The binder covers a surface of the Ligilactobacillus DUF1828 domain-containing protein where a helix bearing tyrosines and aliphatic side chains lies beside strands and aspartate-containing loops. It is a 63-residue minibinder that meets this target with helix 1, helix 3 and the loop before helix 3. All structures and binding outcomes here are computed predictions, with no assay behind them.

Target sequence: MIYEREGDEIITGASDVLWDNITFVVIDDKMLSDDGYTYVNAGLNGVEERWNEETISEIVLKYGCKLHDRKIAHKIFGDNIEGATMAMIQAVTAVETYLYFMNATEGDK

Starting binder sequence: MARERFFRLGRRLIRRYRNIARRFGGEMSPQELLEVFTSEYNRNKNPEAREVLREAIEILKAL

Binder helix 1 presents a row of arginines to a polar region that includes target E9, D20 and D35. Binder L9, L13, A49, V52 and L53 cover the more hydrophobic patch formed by target Y37, V40 and L44.

## Round 1: E48P

The predicted effect of E48P on binding, judged against the starting design, is a reduction. Binder E48 rests against target Y39, and the variant cannot be placed reliably. Proline may disturb the beginning of helix 3 or fit poorly against the tyrosine.

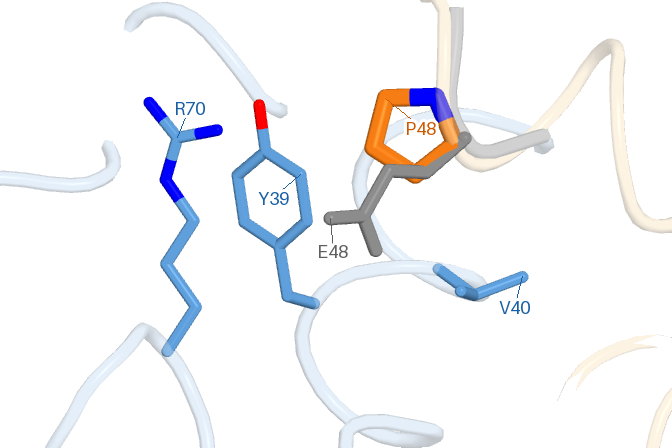
E48P near target Y39, V40 and R70, with the old side chain gray, the new one orange and target residues blue. Here and below, any dashes link polar atoms that lie close in one sampled model; only those that persist from model to model count as bonds in the text.

## Round 2: R8N

R8N is predicted to make the binder less potent than the starting design. In helix 1, R8 forms a salt bridge with target D35. No dependable pose emerges, but a short, neutral asparagine could not preserve that charge pairing.

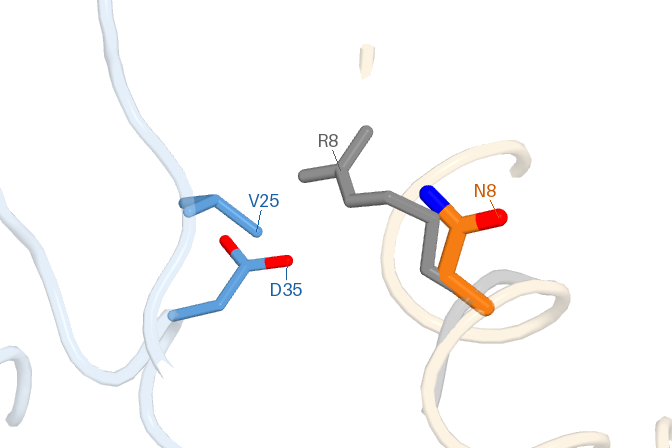
R8N beside target V25 and D35.

## Round 3: R5N, R12M, F24M

The R5N, R12M, F24M variant is modelled as a worse binder than the starting design. Binder N5 keeps the hydrogen bond to the target D35 backbone and adds one to target K71, while position 24 remains without steady contact.

Binder M12 still touches target T23, but loses the arginine's salt bridge to D20, hydrogen bond to the T23 backbone and packing against Y37. Binder L13 also loses target L44. R12M is a plausible cause, though it is not tested alone.

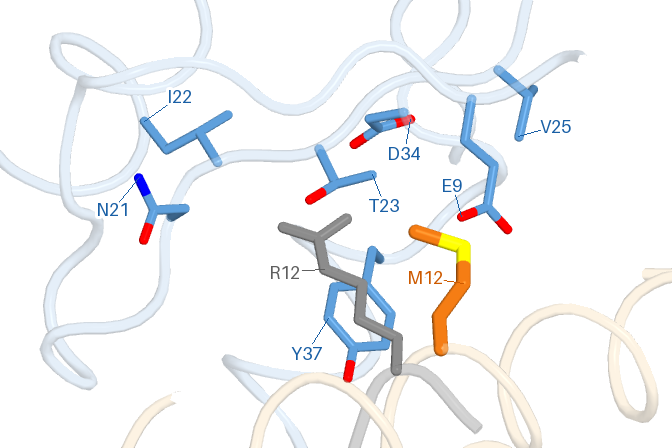
R12M among target N21, T23 and Y37.

## Round 4: L9Q, R12H

Together, L9Q and R12H appear detrimental to predicted binding. Binder L9 lies against target D35 and Y37, and R12 shares that tyrosine. The variant's placement is uncertain; glutamine may be too polar for the leucine's site, and histidine too short and weakly charged to pair with target D20.

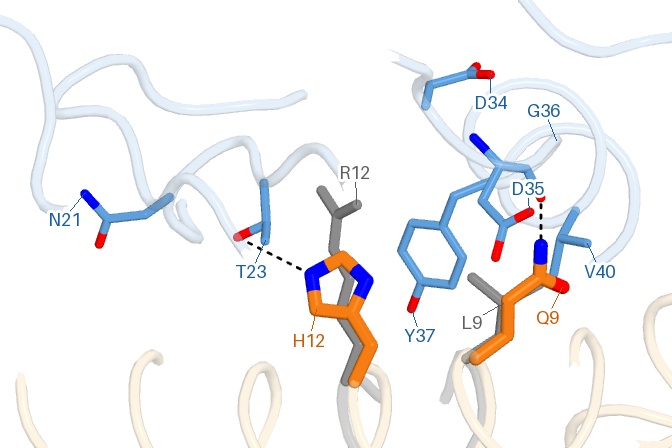
L9Q and R12H near target T23, D35 and Y37.

## Round 5: R5I, R12Q, R23M

The computed consequence of R5I, R12Q and R23M is greatly weakened binding. These helix 1 arginines hydrogen-bond to the target backbone at D35, T23 and W19, respectively, and R23 also bonds to target N21. The new contacts are unresolved, but removing so much positive charge probably suits this acidic surface poorly.

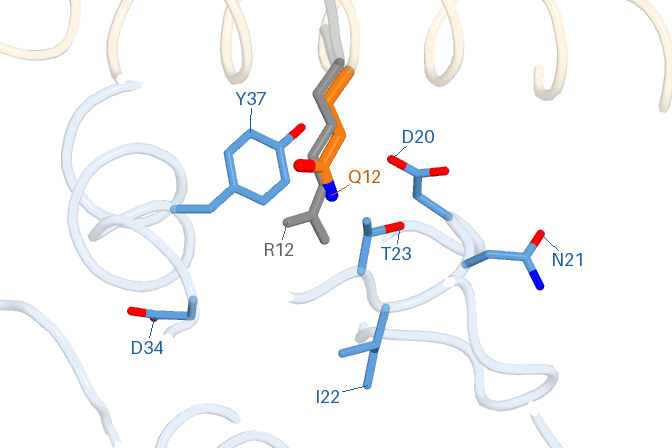
R12Q near target D20, T23 and Y37.

## Round 6: R16V

Taken alone, R16V is expected to bind less tightly than the starting design. Binder R16 extends along target L18 and D20 and hydrogen-bonds to Y37 and N41. The variant has no trustworthy pose, and valine lacks both the reach and the donors for those bonds.

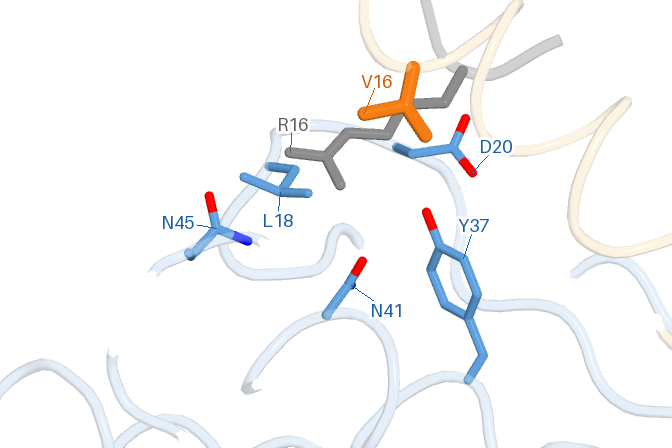
R16V amid target L18, D20, Y37 and N41.

## Round 7: R12H, N44W

The effect of R12H with N44W is a large reduction in predicted binding, with no clear docking position. Histidine again puts the salt bridge to target D20 at risk. In the binder loop, N44 hydrogen-bonds to the target G43 backbone, a close approach that may not accommodate tryptophan.

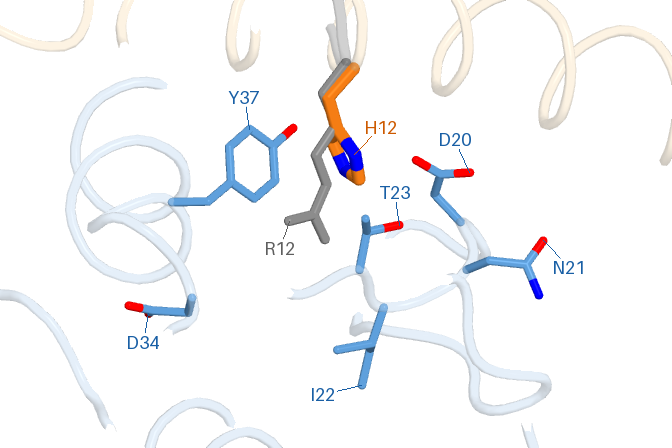
R12H beside target D20, T23 and Y37.

## Round 8: L9N, E48R

L9N and E48R are predicted to leave the binder far less potent than the starting design. Without a reliable pose, the reasons are tentative. Asparagine would remove hydrophobic cover from target Y37, while arginine, replacing the glutamate on target Y39, would bring positive charge near target R70.

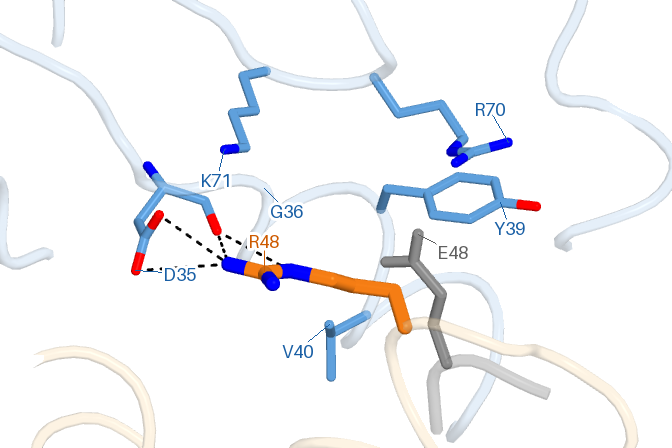
E48R near target Y39, R70 and K71.

## Round 9: R5K, L13F, E48R

The R5K, L13F, E48R variant is computed to be a much worse binder than the starting design, and its contacts cannot be assigned. Lysine retains the charge near target D35, but phenylalanine may crowd target L44, which binder L13 touches. E48R again accompanies a large loss without being isolated.

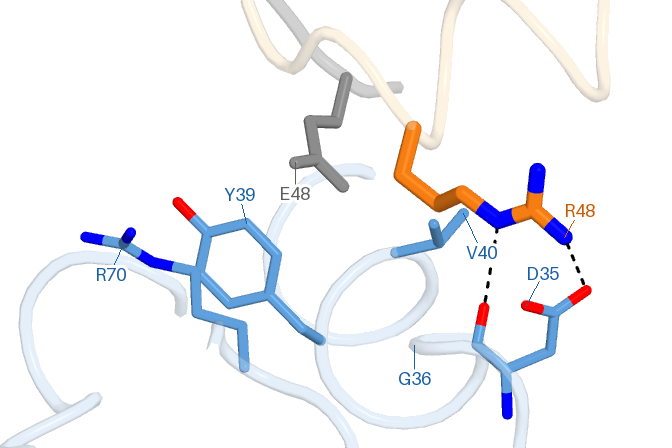
E48R beside target Y39, V40 and R70.

## Round 10: R5Q

R5Q appears beneficial to predicted binding, and the variant becomes the best design so far. Binder Q5 keeps the hydrogen bond to the target D35 backbone but gives up packing against D35 and K71. It also removes a positive charge next to target K71, and that relief plausibly outweighs the lost packing.

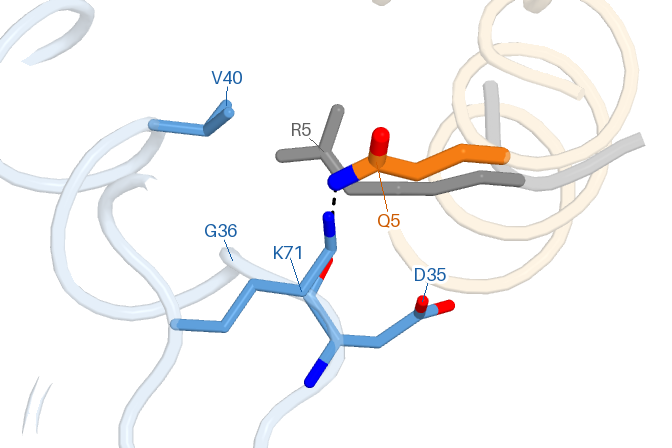
R5Q near target D35, G36 and K71.

## Round 11: F6R, F24L, P47E

The modelled consequence of F6R, F24L and P47E is strengthened binding, and all three are carried forward. Positions 6 and 24 in helix 1 and 47 in helix 3 make no persistent target contact before or after, so contacts do not explain the gain.

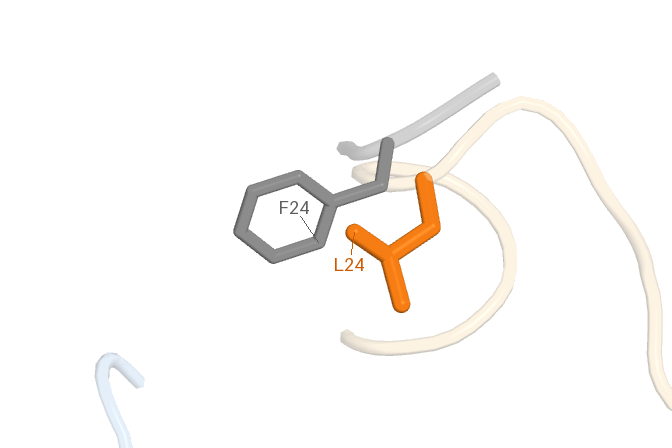
F24L, with no target residue near enough to draw.

## Round 12: L13G, R16Y

The variant with L13G and R16Y is expected to bind far less tightly than the best design so far, and it has no settled pose. Glycine removes the side chain touching target L44 and may loosen helix 1. A rigid tyrosine is unlikely to reproduce the arginine's hydrogen bonds to target Y37 and N41.

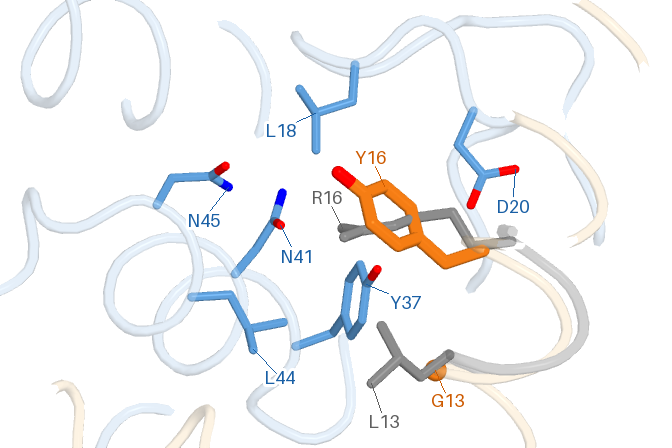
L13G and R16Y laid onto the earlier design's pose, near target Y37, N41 and L44.

## Round 13: S39R, R54Q, E55A

The predicted effect of S39R, R54Q and E55A, judged against the best design so far, is an improvement, and they are retained. Neither position 39 in helix 2 nor 54 and 55 in helix 3 steadily engage the target. Binder R16 regains packing against target L18, absent from the preceding best design, so any benefit may be indirect.

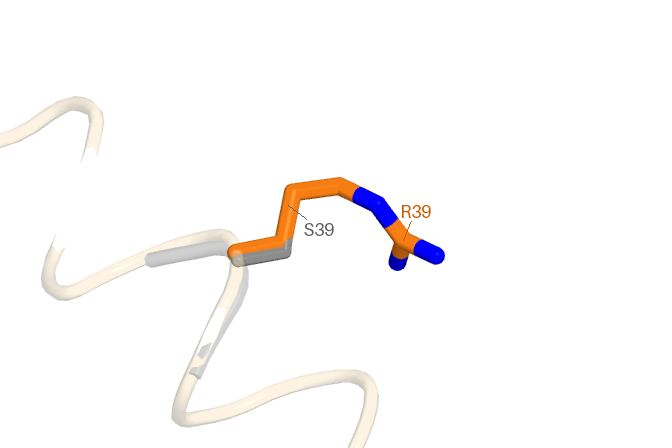
S39R, with no target residue within drawing distance.

## Round 14: Q5R, A21G, E48A

Q5R, A21G and E48A are predicted to render the binder less potent than the best design so far. Binder R5 gains a salt bridge to target D35 but returns positive charge beside K71, and binder R23 gains contact with target W19. A48 still touches target Y39 but lacks the salt bridge that binder E48 now makes with target R70. G21 has no steady contact and may destabilize helix 1. These contributions cannot be separated.

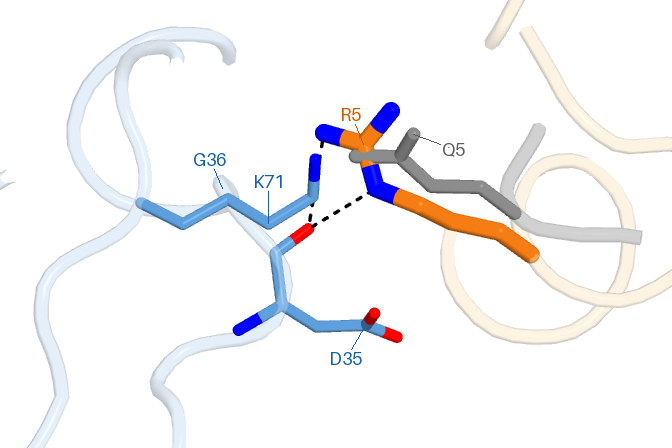
Q5R beside target D35, G36 and K71.

## Round 15: N46D, K61E

The N46D, K61E variant is modelled as a worse binder than the best design so far. In the binder loop, D46 stays against target G43 and E48 but loses the hydrogen bond to Y39 and sets a negative charge beside target E48. This seems the likelier cause, since position 61 in helix 3 lies outside the interface.

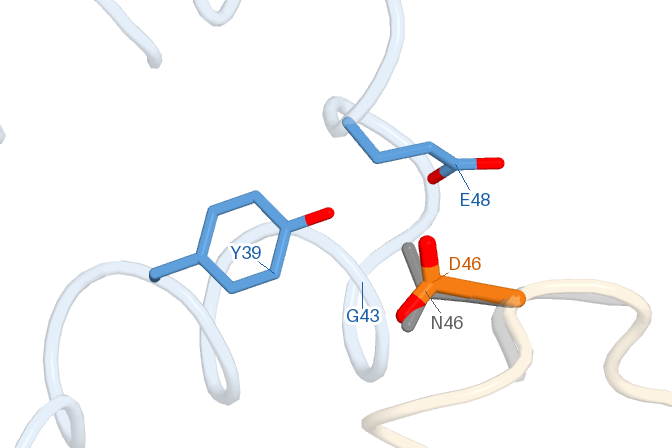
N46D among target Y39, G43 and E48.

## Round 16: L9R, N19F, E40A

L9R, N19F and E40A together appear strongly detrimental to computed binding, leaving no credible pose. Of the original binder residues, only L9 consistently contacts the target. Despite the nearby target D35, a long, charged arginine may fit badly where leucine sits against target Y37.

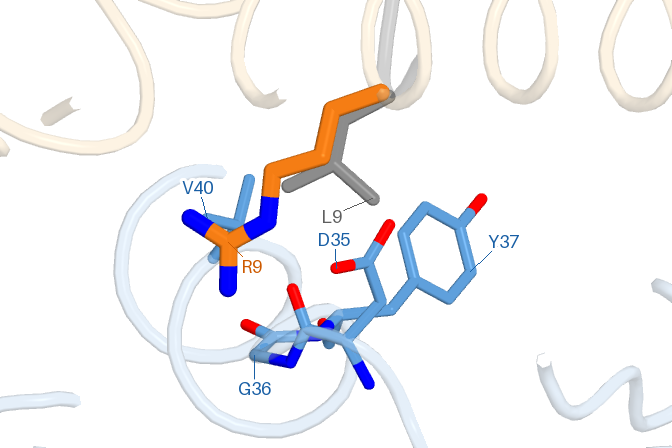
L9R laid onto the earlier design's pose, near target D35, Y37 and V40.

## Round 17: I20L, R39S, N44T

The predicted consequence of I20L, R39S and N44T is roughly preserved binding, and the mutations are not kept. In helix 1, I20 only grazes target L18 and W19, whereas L20 settles against W19. T44 loses the asparagine's hydrogen bonds to the target G43 and L44 backbone and merely brushes G43. The gain and loss may offset each other; binder position 39 stays off the interface.

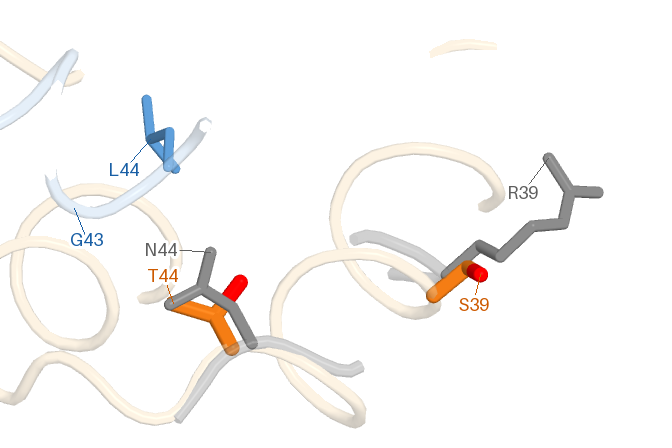
N44T and R39S, with target G43 and L44.

## Round 18: I20L, E48A

The variant with I20L and E48A is expected to bind more tightly than the best design so far, and both mutations are kept. Binder A48 retains contact with target Y39 but loses the salt bridge to R70. L20 makes no lasting contact here, and binder R16 loses target L18. The contacts do not account for the improvement, although it suggests that the R70 salt bridge is dispensable.

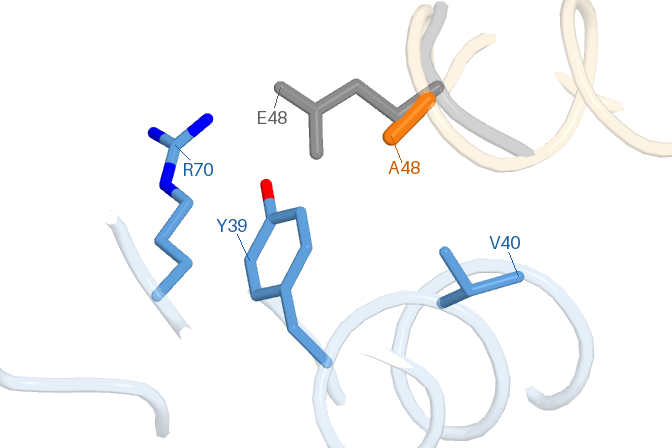
E48A near target Y39, V40 and R70.

## The resulting design

The best design overall comes from round 18 and carries R5Q, F6R, I20L, F24L, S39R, P47E, E48A, R54Q and E55A. It is predicted to bind far better than the starting design, with a confidently modelled interface.

Final binder sequence: MAREQRFRLGRRLIRRYRNLARRLGGEMSPQELLEVFTREYNRNKNEAAREVLQAAIEILKAL

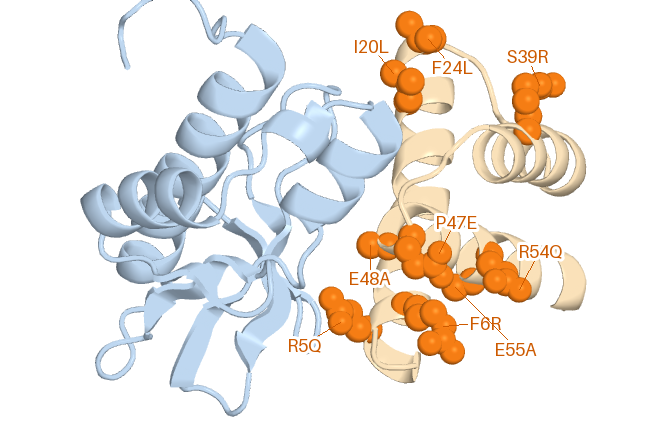
The final complex, with the target pale blue, the binder pale orange and side chains that differ from the start as orange spheres.

## What the target wants

The predictions favor helix 1 arginines at binder positions 8, 12 and 16, pairing with target D35 and D20 and hydrogen-bonding to Y37 and N41. Single mutations support R8 and R16, whereas the case for R12 rests on combinations. Binder R15 and R23 extend this polar face to target E9, W19 and N21.

The hydrophobic patch is served by binder L9, L13, A49, V52 and L53, although the last three are never varied. Neutral amides are favored at binder positions 5 and 46, where they hydrogen-bond without facing a like charge, and alanine suffices at 48. Some gains come from outside the interface and remain unexplained.

The predictions disfavor shortening the central arginines, positive charge beside target K71 and negative charge beside target E48. Polar residues at binder position 9, glycine or phenylalanine at 13, and arginine at 48 also fare poorly, though these, like D46, are seen only alongside other mutations.